# Nanobody replacements against a Sphingomonadales WYL domain-containing protein

The surface covered by the nanobody combined strands and loops of the target, a WYL domain-containing protein from Sphingomonadales, and mixed hydrophobic, polar and charged side chains. All structures and binding outcomes were computational predictions, with no experimental measurements behind them.

Target sequence: MQHNSPTIADLGQTLAQAIRNKQMVQAVYNAVPMDLAPHQIFVRNDALYVSAFNPQKKRREDESPALGHFKIAGLTNLHLTQDQFAPLPEEGRRLPRESDQLIFAID

Starting nanobody: QVQLVESGGGLVQAGGSLRLSCAASGFTVSTRNMYWYRQAPGKEREWVAAILSYDGPPEYADSVKGRFTISRDNAKNTVYLQMNSLKPEDTAVYYCYVYRGKAYWGQGTQVTVSA

Predicted starting complex, target first:
Amino acid sequence: MQHNSPTIADLGQTLAQAIRNKQMVQAVYNAVPMDLAPHQIFVRNDALYVSAFNPQKKRREDESPALGHFKIAGLTNLHLTQDQFAPLPEEGRRLPRESDQLIFAID
Amino acid sequence: QVQLVESGGGLVQAGGSLRLSCAASGFTVSTRNMYWYRQAPGKEREWVAAILSYDGPPEYADSVKGRFTISRDNAKNTVYLQMNSLKPEDTAVYYCYVYRGKAYWGQGTQVTVSA
Repeated sequence: MQHNSPTIADLGQTLAQAIRNKQMVQAVYNAVPMDLAPHQIFVRNDALYVSAFNPQKKRREDESPALGHFKIAGLTNLHLTQDQFAPLPEEGRRLPRESDQLIFAID
Repeated sequence: QVQLVESGGGLVQAGGSLRLSCAASGFTVSTRNMYWYRQAPGKEREWVAAILSYDGPPEYADSVKGRFTISRDNAKNTVYLQMNSLKPEDTAVYYCYVYRGKAYWGQGTQVTVSA
């Protein structure tokens, strides 16, 4: 019996806690470790995603910050941190597609 | 105030070695994940290596595995990137990065690998 890997539901609960408390998380996604500020959890094509700001992503000087979209099943080594974040403005929090189904979002 | 200062870059022939240093101030390097990135001219910045604040092996981009080693010296509050078997494709400005309330980047150090 395997008990040592978090389920999708476990990952979702950790991300929901981070969203509620505005906590930065650390994770590995597609073999790349990153810091993420999670804002929203949504469903697309029966898969769970998290919308998160990645401060490590390079942006042009005139570019507004934007959320990345991460398939929750692709996150590993997910850890809450002690650092908090300020949410992006409301304009930057639109879901990527009208058909995406919001599950949980930052207040 | 958090500050990161990279050093150790230079010109080296293919097959050679360099060691980069990232001297940190304003925080303790063992309390955060620390990252090396690089950016070649005309390309997006790419992740190279990470050393974790918790138990676990360092992480590396596939392009550098087996050639680069990230480490830290807590007494000197410094993170290192040992680069061996250098290739012309490794030519880039190398940056260290940490998140501590916001993103901090060093100013970078140039590594140039000649054929």

Numbering ran sequentially along each chain rather than following an antibody scheme. Every replacement was in the nanobody, and each mutant was built on the best design so far and compared with it.

## 1. p.Ala103Ser

Ala103 lay in CDR3 of the starting design, which had no reliable pose. The p.Ala103Ser mutant was predicted to bind better and was carried forward. Ser103 grazed target Pro55, and its small polar side chain may have suited that loop.

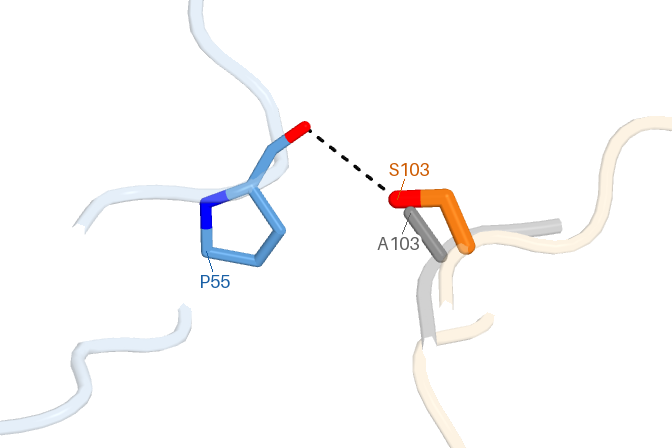
Close-up of p.Ala103Ser near target Pro55, with the old side chain gray, the new one orange and target residues blue. Here and below, any dashes link polar atoms that lie close in one sampled model; the text goes by what most predictions agree on, which may be fewer bonds.

## 2. p.Tyr54His and p.Gly101Lys

Tyr54 (CDR2) lay against target Asn77 and His79 and hydrogen-bonded to the Asn77 backbone, while Gly101 (CDR3) brushed target Asp83. Predicted binding strength seemed level with the best design so far, which was retained. His54 kept only the His79 contact, suggesting that Asn77 was dispensable. Lys101 formed no salt bridge with Asp83.

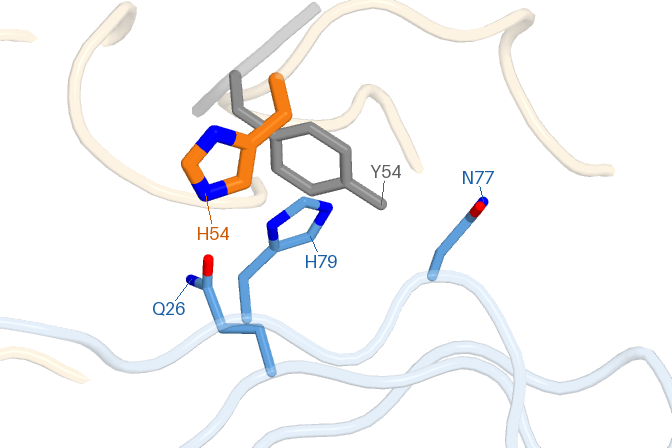
Position 54 in p.Tyr54His, with target Gln26, Asn77 and His79.

## 3. p.Tyr97Val and p.Arg100Tyr

In CDR3, Tyr97 rested on target Gln56 and Arg100 skimmed target Asp83. Computed affinity was compromised, and the pair was dropped. No dependable pose emerged. Valine may have been too short to reach Gln56, although the two effects could not be separated.

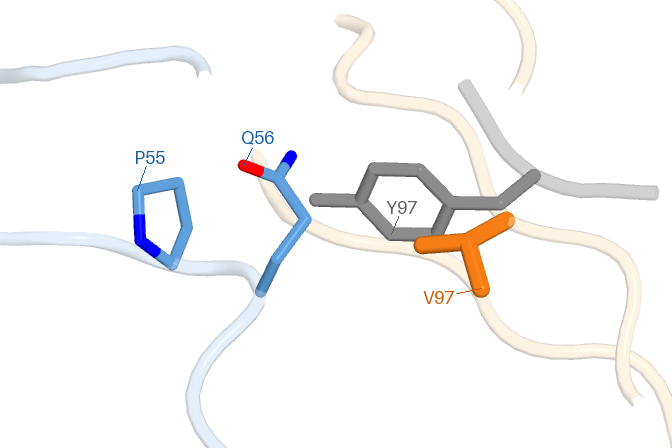
Close-up of p.Tyr97Val beside target Pro55 and Gln56.

## 4. p.Tyr54Leu and p.Glu59Met

In CDR2, Tyr54 contacted target Asn77 and His79, and Glu59 lay against target Pro33. The mutant was predicted to bind better and became the best design so far. Leu54 kept His79, while Met59 covered both Val28 and Pro33 on the target's strands. Exchanging a charge for a nonpolar chain plausibly suited that hydrophobic patch, but neither replacement was tested alone.

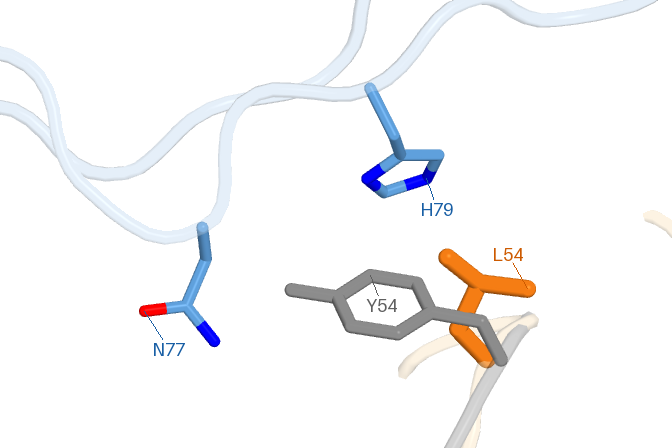
Position 54 in p.Tyr54Leu, with target Asn77 and His79.

## 5. p.Arg100His

Arg100 made only marginal contact with target Asp83. Modelled binding strength seemed unchanged, and the replacement was not kept. His100 was equally peripheral, and nanobody Tyr99 gained contact with Asp83. The arginine's charge apparently contributed little.

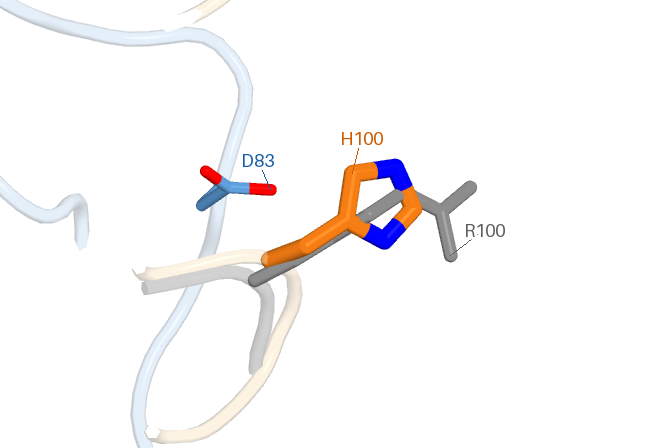
Close-up of p.Arg100His near target Asp83.

## 6. p.Tyr99Leu

Tyr99 in CDR3 packed against target Met24, Asp35 and Pro55. Predicted affinity was severely compromised, and the mutant was discarded. It had no reliable pose, suggesting that leucine's hydrophobicity could not substitute for a broad ring spanning those residues.

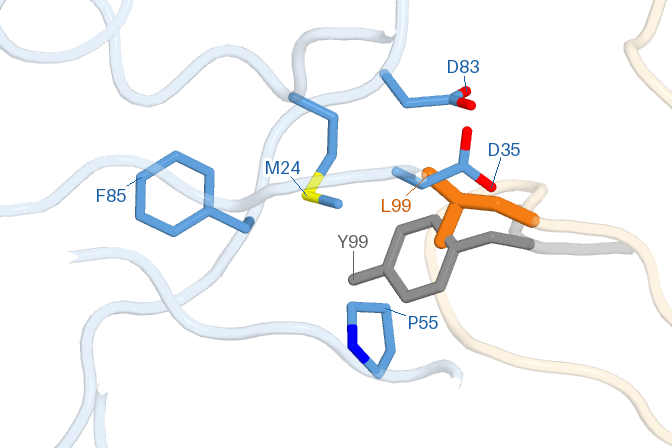
The p.Tyr99Leu site among target Met24, Asp35, Pro55, Asp83 and Phe85.

## 7. p.Tyr35Asn

Tyr35 in CDR1 lay against target Pro33 and Gln56 and hydrogen-bonded to target Asp35. The mutant was predicted to bind far worse and was set aside. Its placement became uncertain. Asparagine can donate hydrogen bonds, but probably lacked the ring's reach and packing surface.

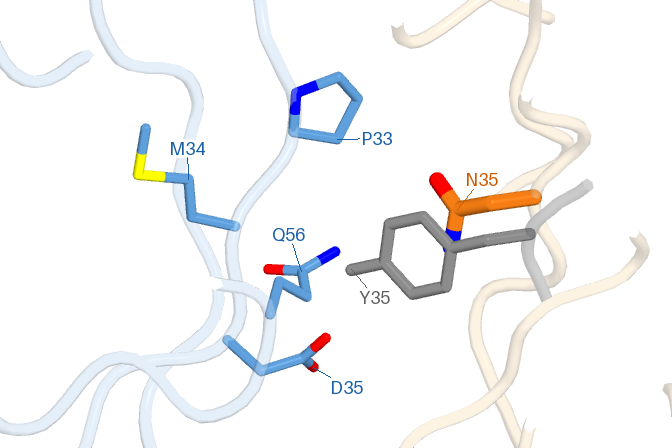
Close-up of p.Tyr35Asn with target Pro33, Met34, Asp35 and Gln56.

## 8. p.Asn33Gln and p.Ser53Gly

Asn33 (CDR1) rested on target Gln26, to which Ser53 (CDR2) hydrogen-bonded. Computed binding strength seemed about level, so the best design so far stood. Gln33 still met Gln26, whereas Gly53 made no lasting contact. Nanobody Tyr99 gained target Asp83, and Tyr35 lost target Gln56. The serine's hydrogen bond appeared expendable in this combination.

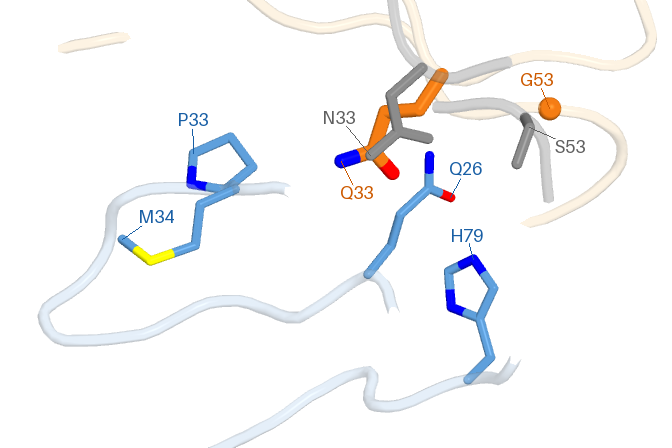
Positions of p.Asn33Gln and p.Ser53Gly, with target Gln26, Pro33, Met34 and His79.

## 9. p.Arg32Tyr and p.Tyr99Ile

Arg32 (CDR1) formed a salt bridge with target Asp83, and Tyr99 spanned target Met24, Asp35 and Pro55. Expected affinity fell sharply, and neither replacement was kept. The model gave no trustworthy pose. As in mutant 6, losing the ring at 99 could have been sufficient, leaving the cost of removing the positive charge unknown.

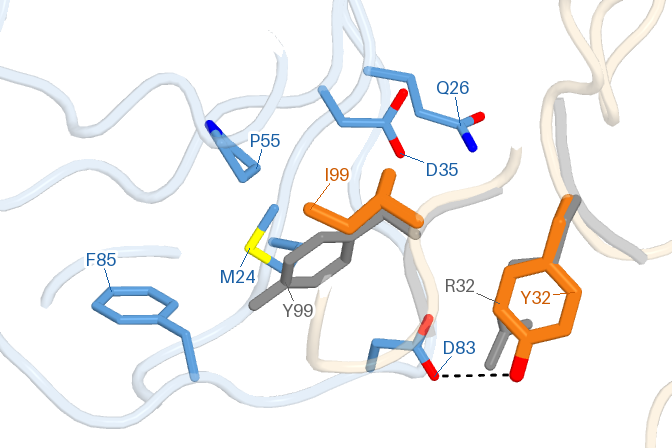
Positions of p.Arg32Tyr and p.Tyr99Ile, with target Met24, Gln26, Asp35, Pro55, Asp83 and Phe85.

## 10. p.Ser103Asn

In the best design so far, Ser103 hydrogen-bonded to the backbone of target Pro55. The mutant was predicted to bind far worse and was dropped. Asn103 kept that bond and added packing against Pro55, so the contacts did not explain the result. The larger side chain may have fitted poorly.

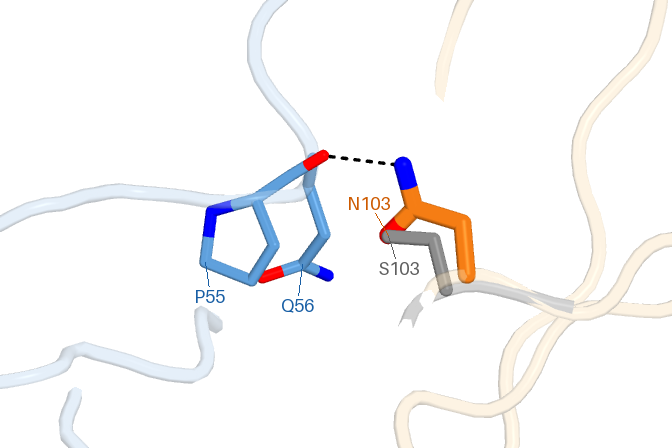
Close-up of p.Ser103Asn beside target Pro55 and Gln56.

## 11. p.Leu52Ala

Leu52 in CDR2 just grazed target Pro33. Modelled binding strength seemed lower than for the best design so far, so leucine stayed. Ala52 had no persistent target contact. So light a touch hardly accounted for the loss, and leucine may also have supported neighbouring nanobody residues.

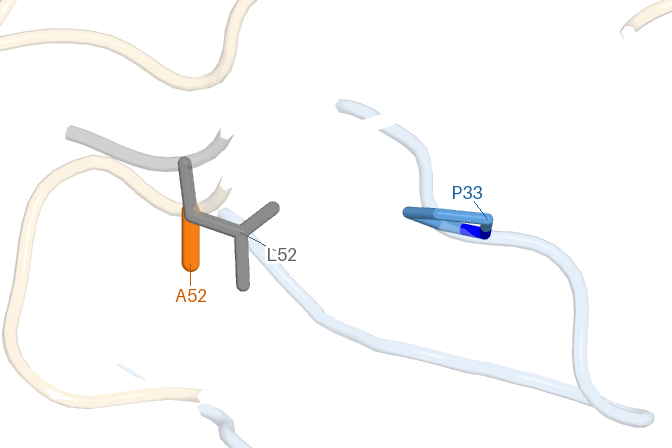
Position 52 in p.Leu52Ala, with target Pro33.

## 12. p.Tyr35Phe and p.Gly101Ala

Tyr35 contacted target Pro33 and Gln56 and hydrogen-bonded to target Asp35, while Gly101 brushed target Asp83 and Gln84. Predicted affinity was badly compromised, and the pair was discarded. No reliable pose remained. Phenylalanine kept the ring but lacked the hydroxyl that bonded to Asp35. That loss was the likelier cause, since position 101 had accepted lysine in mutant 2, but it was not isolated.

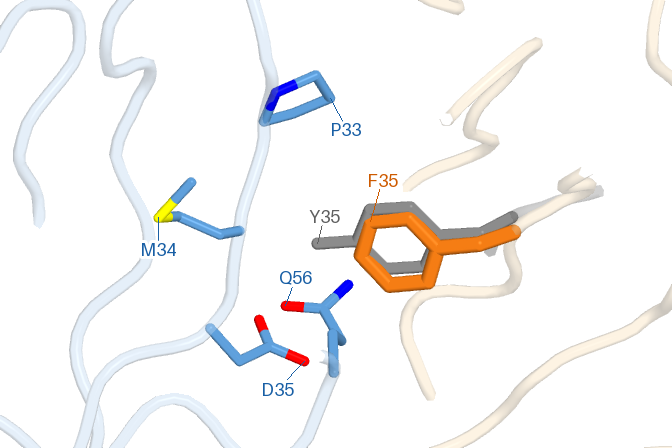
Close-up of p.Tyr35Phe with target Pro33, Met34, Asp35 and Gln56.

## 13. p.Arg32Lys and p.Arg100Gln

Arg32 paired with target Asp83, which Arg100 only skimmed. The mutant was predicted to bind about equally and was not adopted. Lys32 preserved the salt bridge, and Gln100 stayed marginal. Either positive side chain therefore seemed adequate at 32.

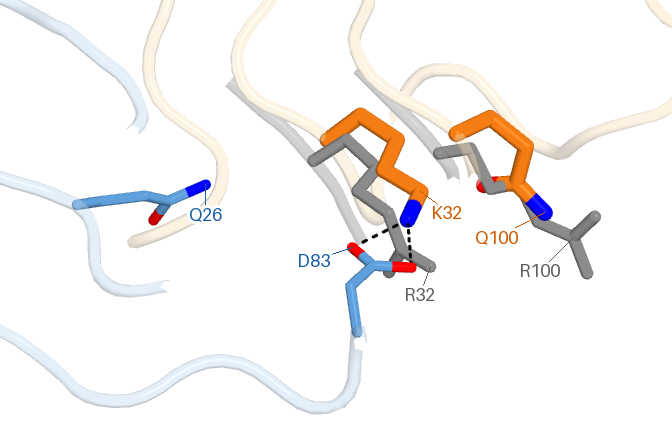
Positions of p.Arg32Lys and p.Arg100Gln, with target Gln26 and Asp83.

## 14. p.Tyr35Ala and p.Tyr97Glu

Both tyrosines lay against target Gln56, and Tyr35 also engaged target Pro33 and Asp35. Computed binding strength seemed far lower, and the mutant was dropped. It could not be placed with confidence. Removing two rings probably stripped away much of the packing, though mutant 7 suggested that losing Tyr35 was enough.

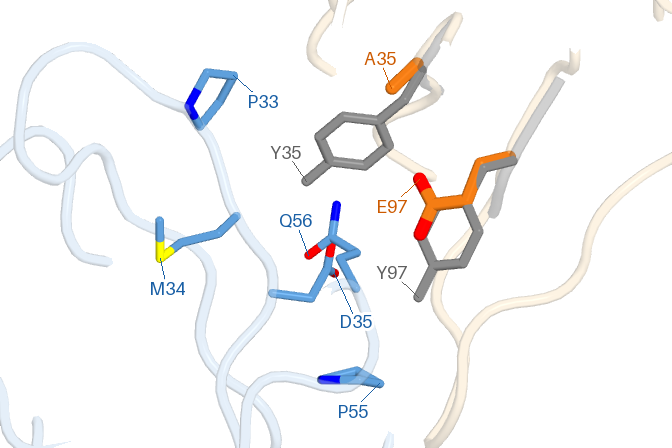
The p.Tyr35Ala and p.Tyr97Glu mutant laid onto the earlier design's pose, with target Pro33, Met34, Asp35, Pro55 and Gln56.

## 15. p.Asn33Ser and p.Pro58Thr

Asn33 rested on target Gln26, and Pro58 (CDR2) had no consistent target contact. Predicted affinity improved, and both replacements were carried forward. Ser33 hydrogen-bonded to Gln26 as nanobody Ser53 stopped doing so, and Thr58 remained out of contact. Arg32 gained a hydrogen bond to target Gln82, and Tyr99 reached target Asp83. A closer fit against that loop may have helped, but neither replacement could be credited alone.

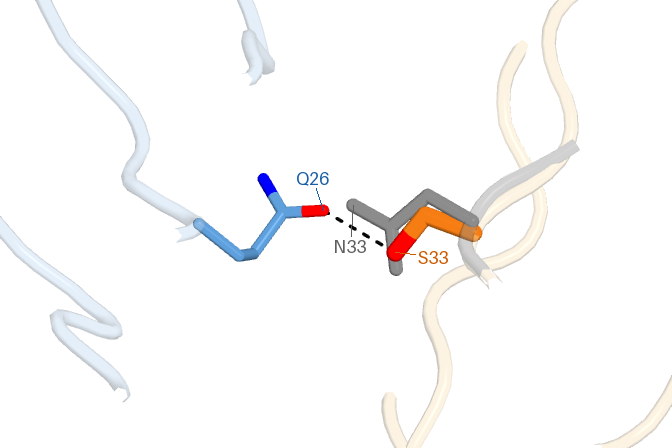
Close-up of p.Asn33Ser beside target Gln26.

## 16. p.Pro57Ser and p.Arg100His

Pro57 (CDR2) brushed target Asn77, and Arg100 brushed target Asp83. The mutant was predicted to bind better and became the best design so far. Ser57 made no stable contact and His100 stayed marginal, but Arg32 gained packing against target Gln82. Histidine alone had been neutral in an earlier background, so a change in CDR2 flexibility was a possible, unproven explanation.

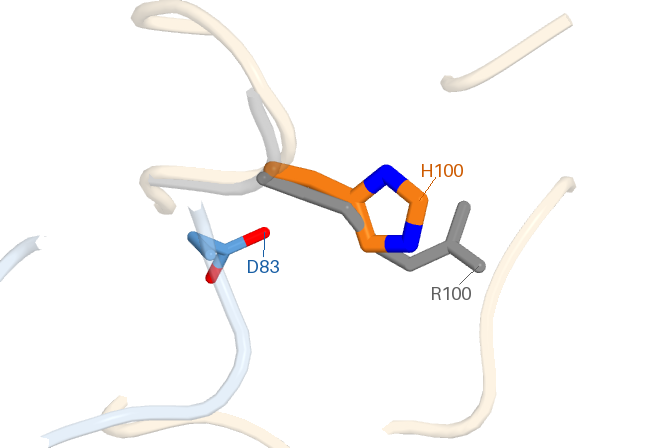
Position 100 in p.Arg100His, with target Asp83.

## 17. p.His100Ser

His100 lay at the fringe of target Asp83. Modelled binding strength seemed higher than for the best design so far, and the replacement was kept. Ser100 was just as peripheral. Hydrogen bonds from nanobody Ser33 and Tyr35 to target Gln26 disappeared, as did that from Ser103 to the target Pro55 backbone, so the contacts offered no explanation for the gain.

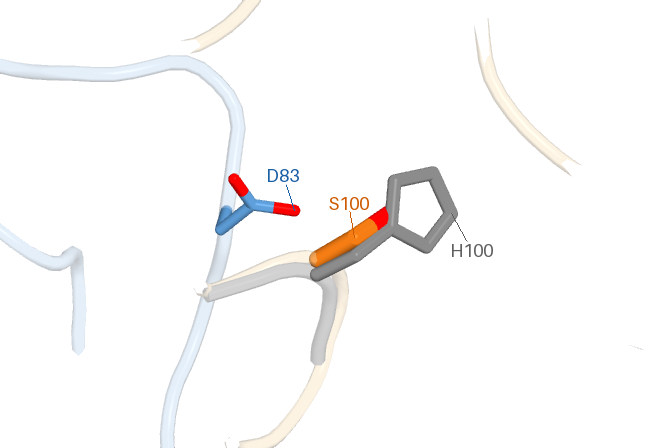
Close-up of p.His100Ser near target Asp83.

## The final design and the target's preferences

Mutant 17 was the best overall, with a confidently modelled interface and far better predicted binding than the start. It carried p.Asn33Ser, p.Tyr54Leu, p.Pro57Ser, p.Pro58Thr, p.Glu59Met, p.Arg100Ser and p.Ala103Ser.

Final nanobody: QVQLVESGGGLVQAGGSLRLSCAASGFTVSTRSMYWYRQAPGKEREWVAAILSLDGSTMYADSVKGRFTISRDNAKNTVYLQMNSLKPEDTAVYYCYVYSGKSYWGQGTQVTVSA

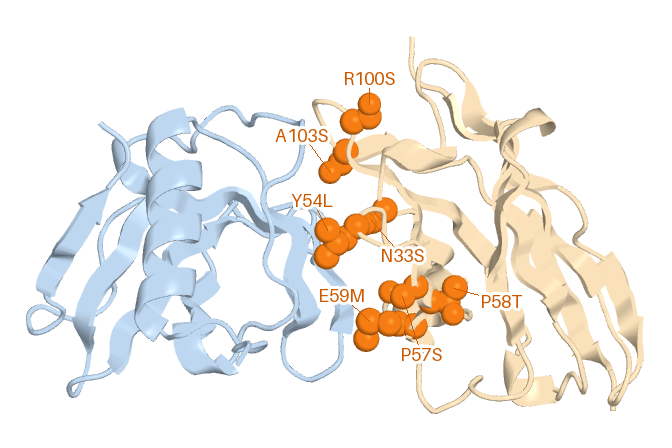
The final complex, with the target pale blue, the nanobody pale orange and side chains differing from the start as orange spheres.

Above all, the predictions favored tyrosines at nanobody positions 35 and 99. Tyr35 covered target Pro33, Met34, Asp35 and Gln56 and hydrogen-bonded to Asp35. Tyr99 spanned target Met24, Asp35, Pro55 and Asp83 and hydrogen-bonded to the Gln84 backbone. Target Gln56 also received packing from Tyr97 and a hydrogen bond from framework Tyr37.

Nonpolar nanobody side chains suited the target's Val28, Val32 and Pro33 patch, covered by Trp47, Ala50 and Met59, while Leu54 met target His79. The target's Gln82 and Asp83 took a positive side chain at nanobody position 32, along with backbone hydrogen bonds from Thr31 and Gly101, respectively. Serine was preferred at nanobody positions 100 and 103, for reasons the contacts left unclear.

The predictions argued against replacing Tyr35 or Tyr99, shortening Leu52 to alanine, or putting asparagine at 103. Changing Tyr97 also looked risky, although it was only ever replaced alongside another residue.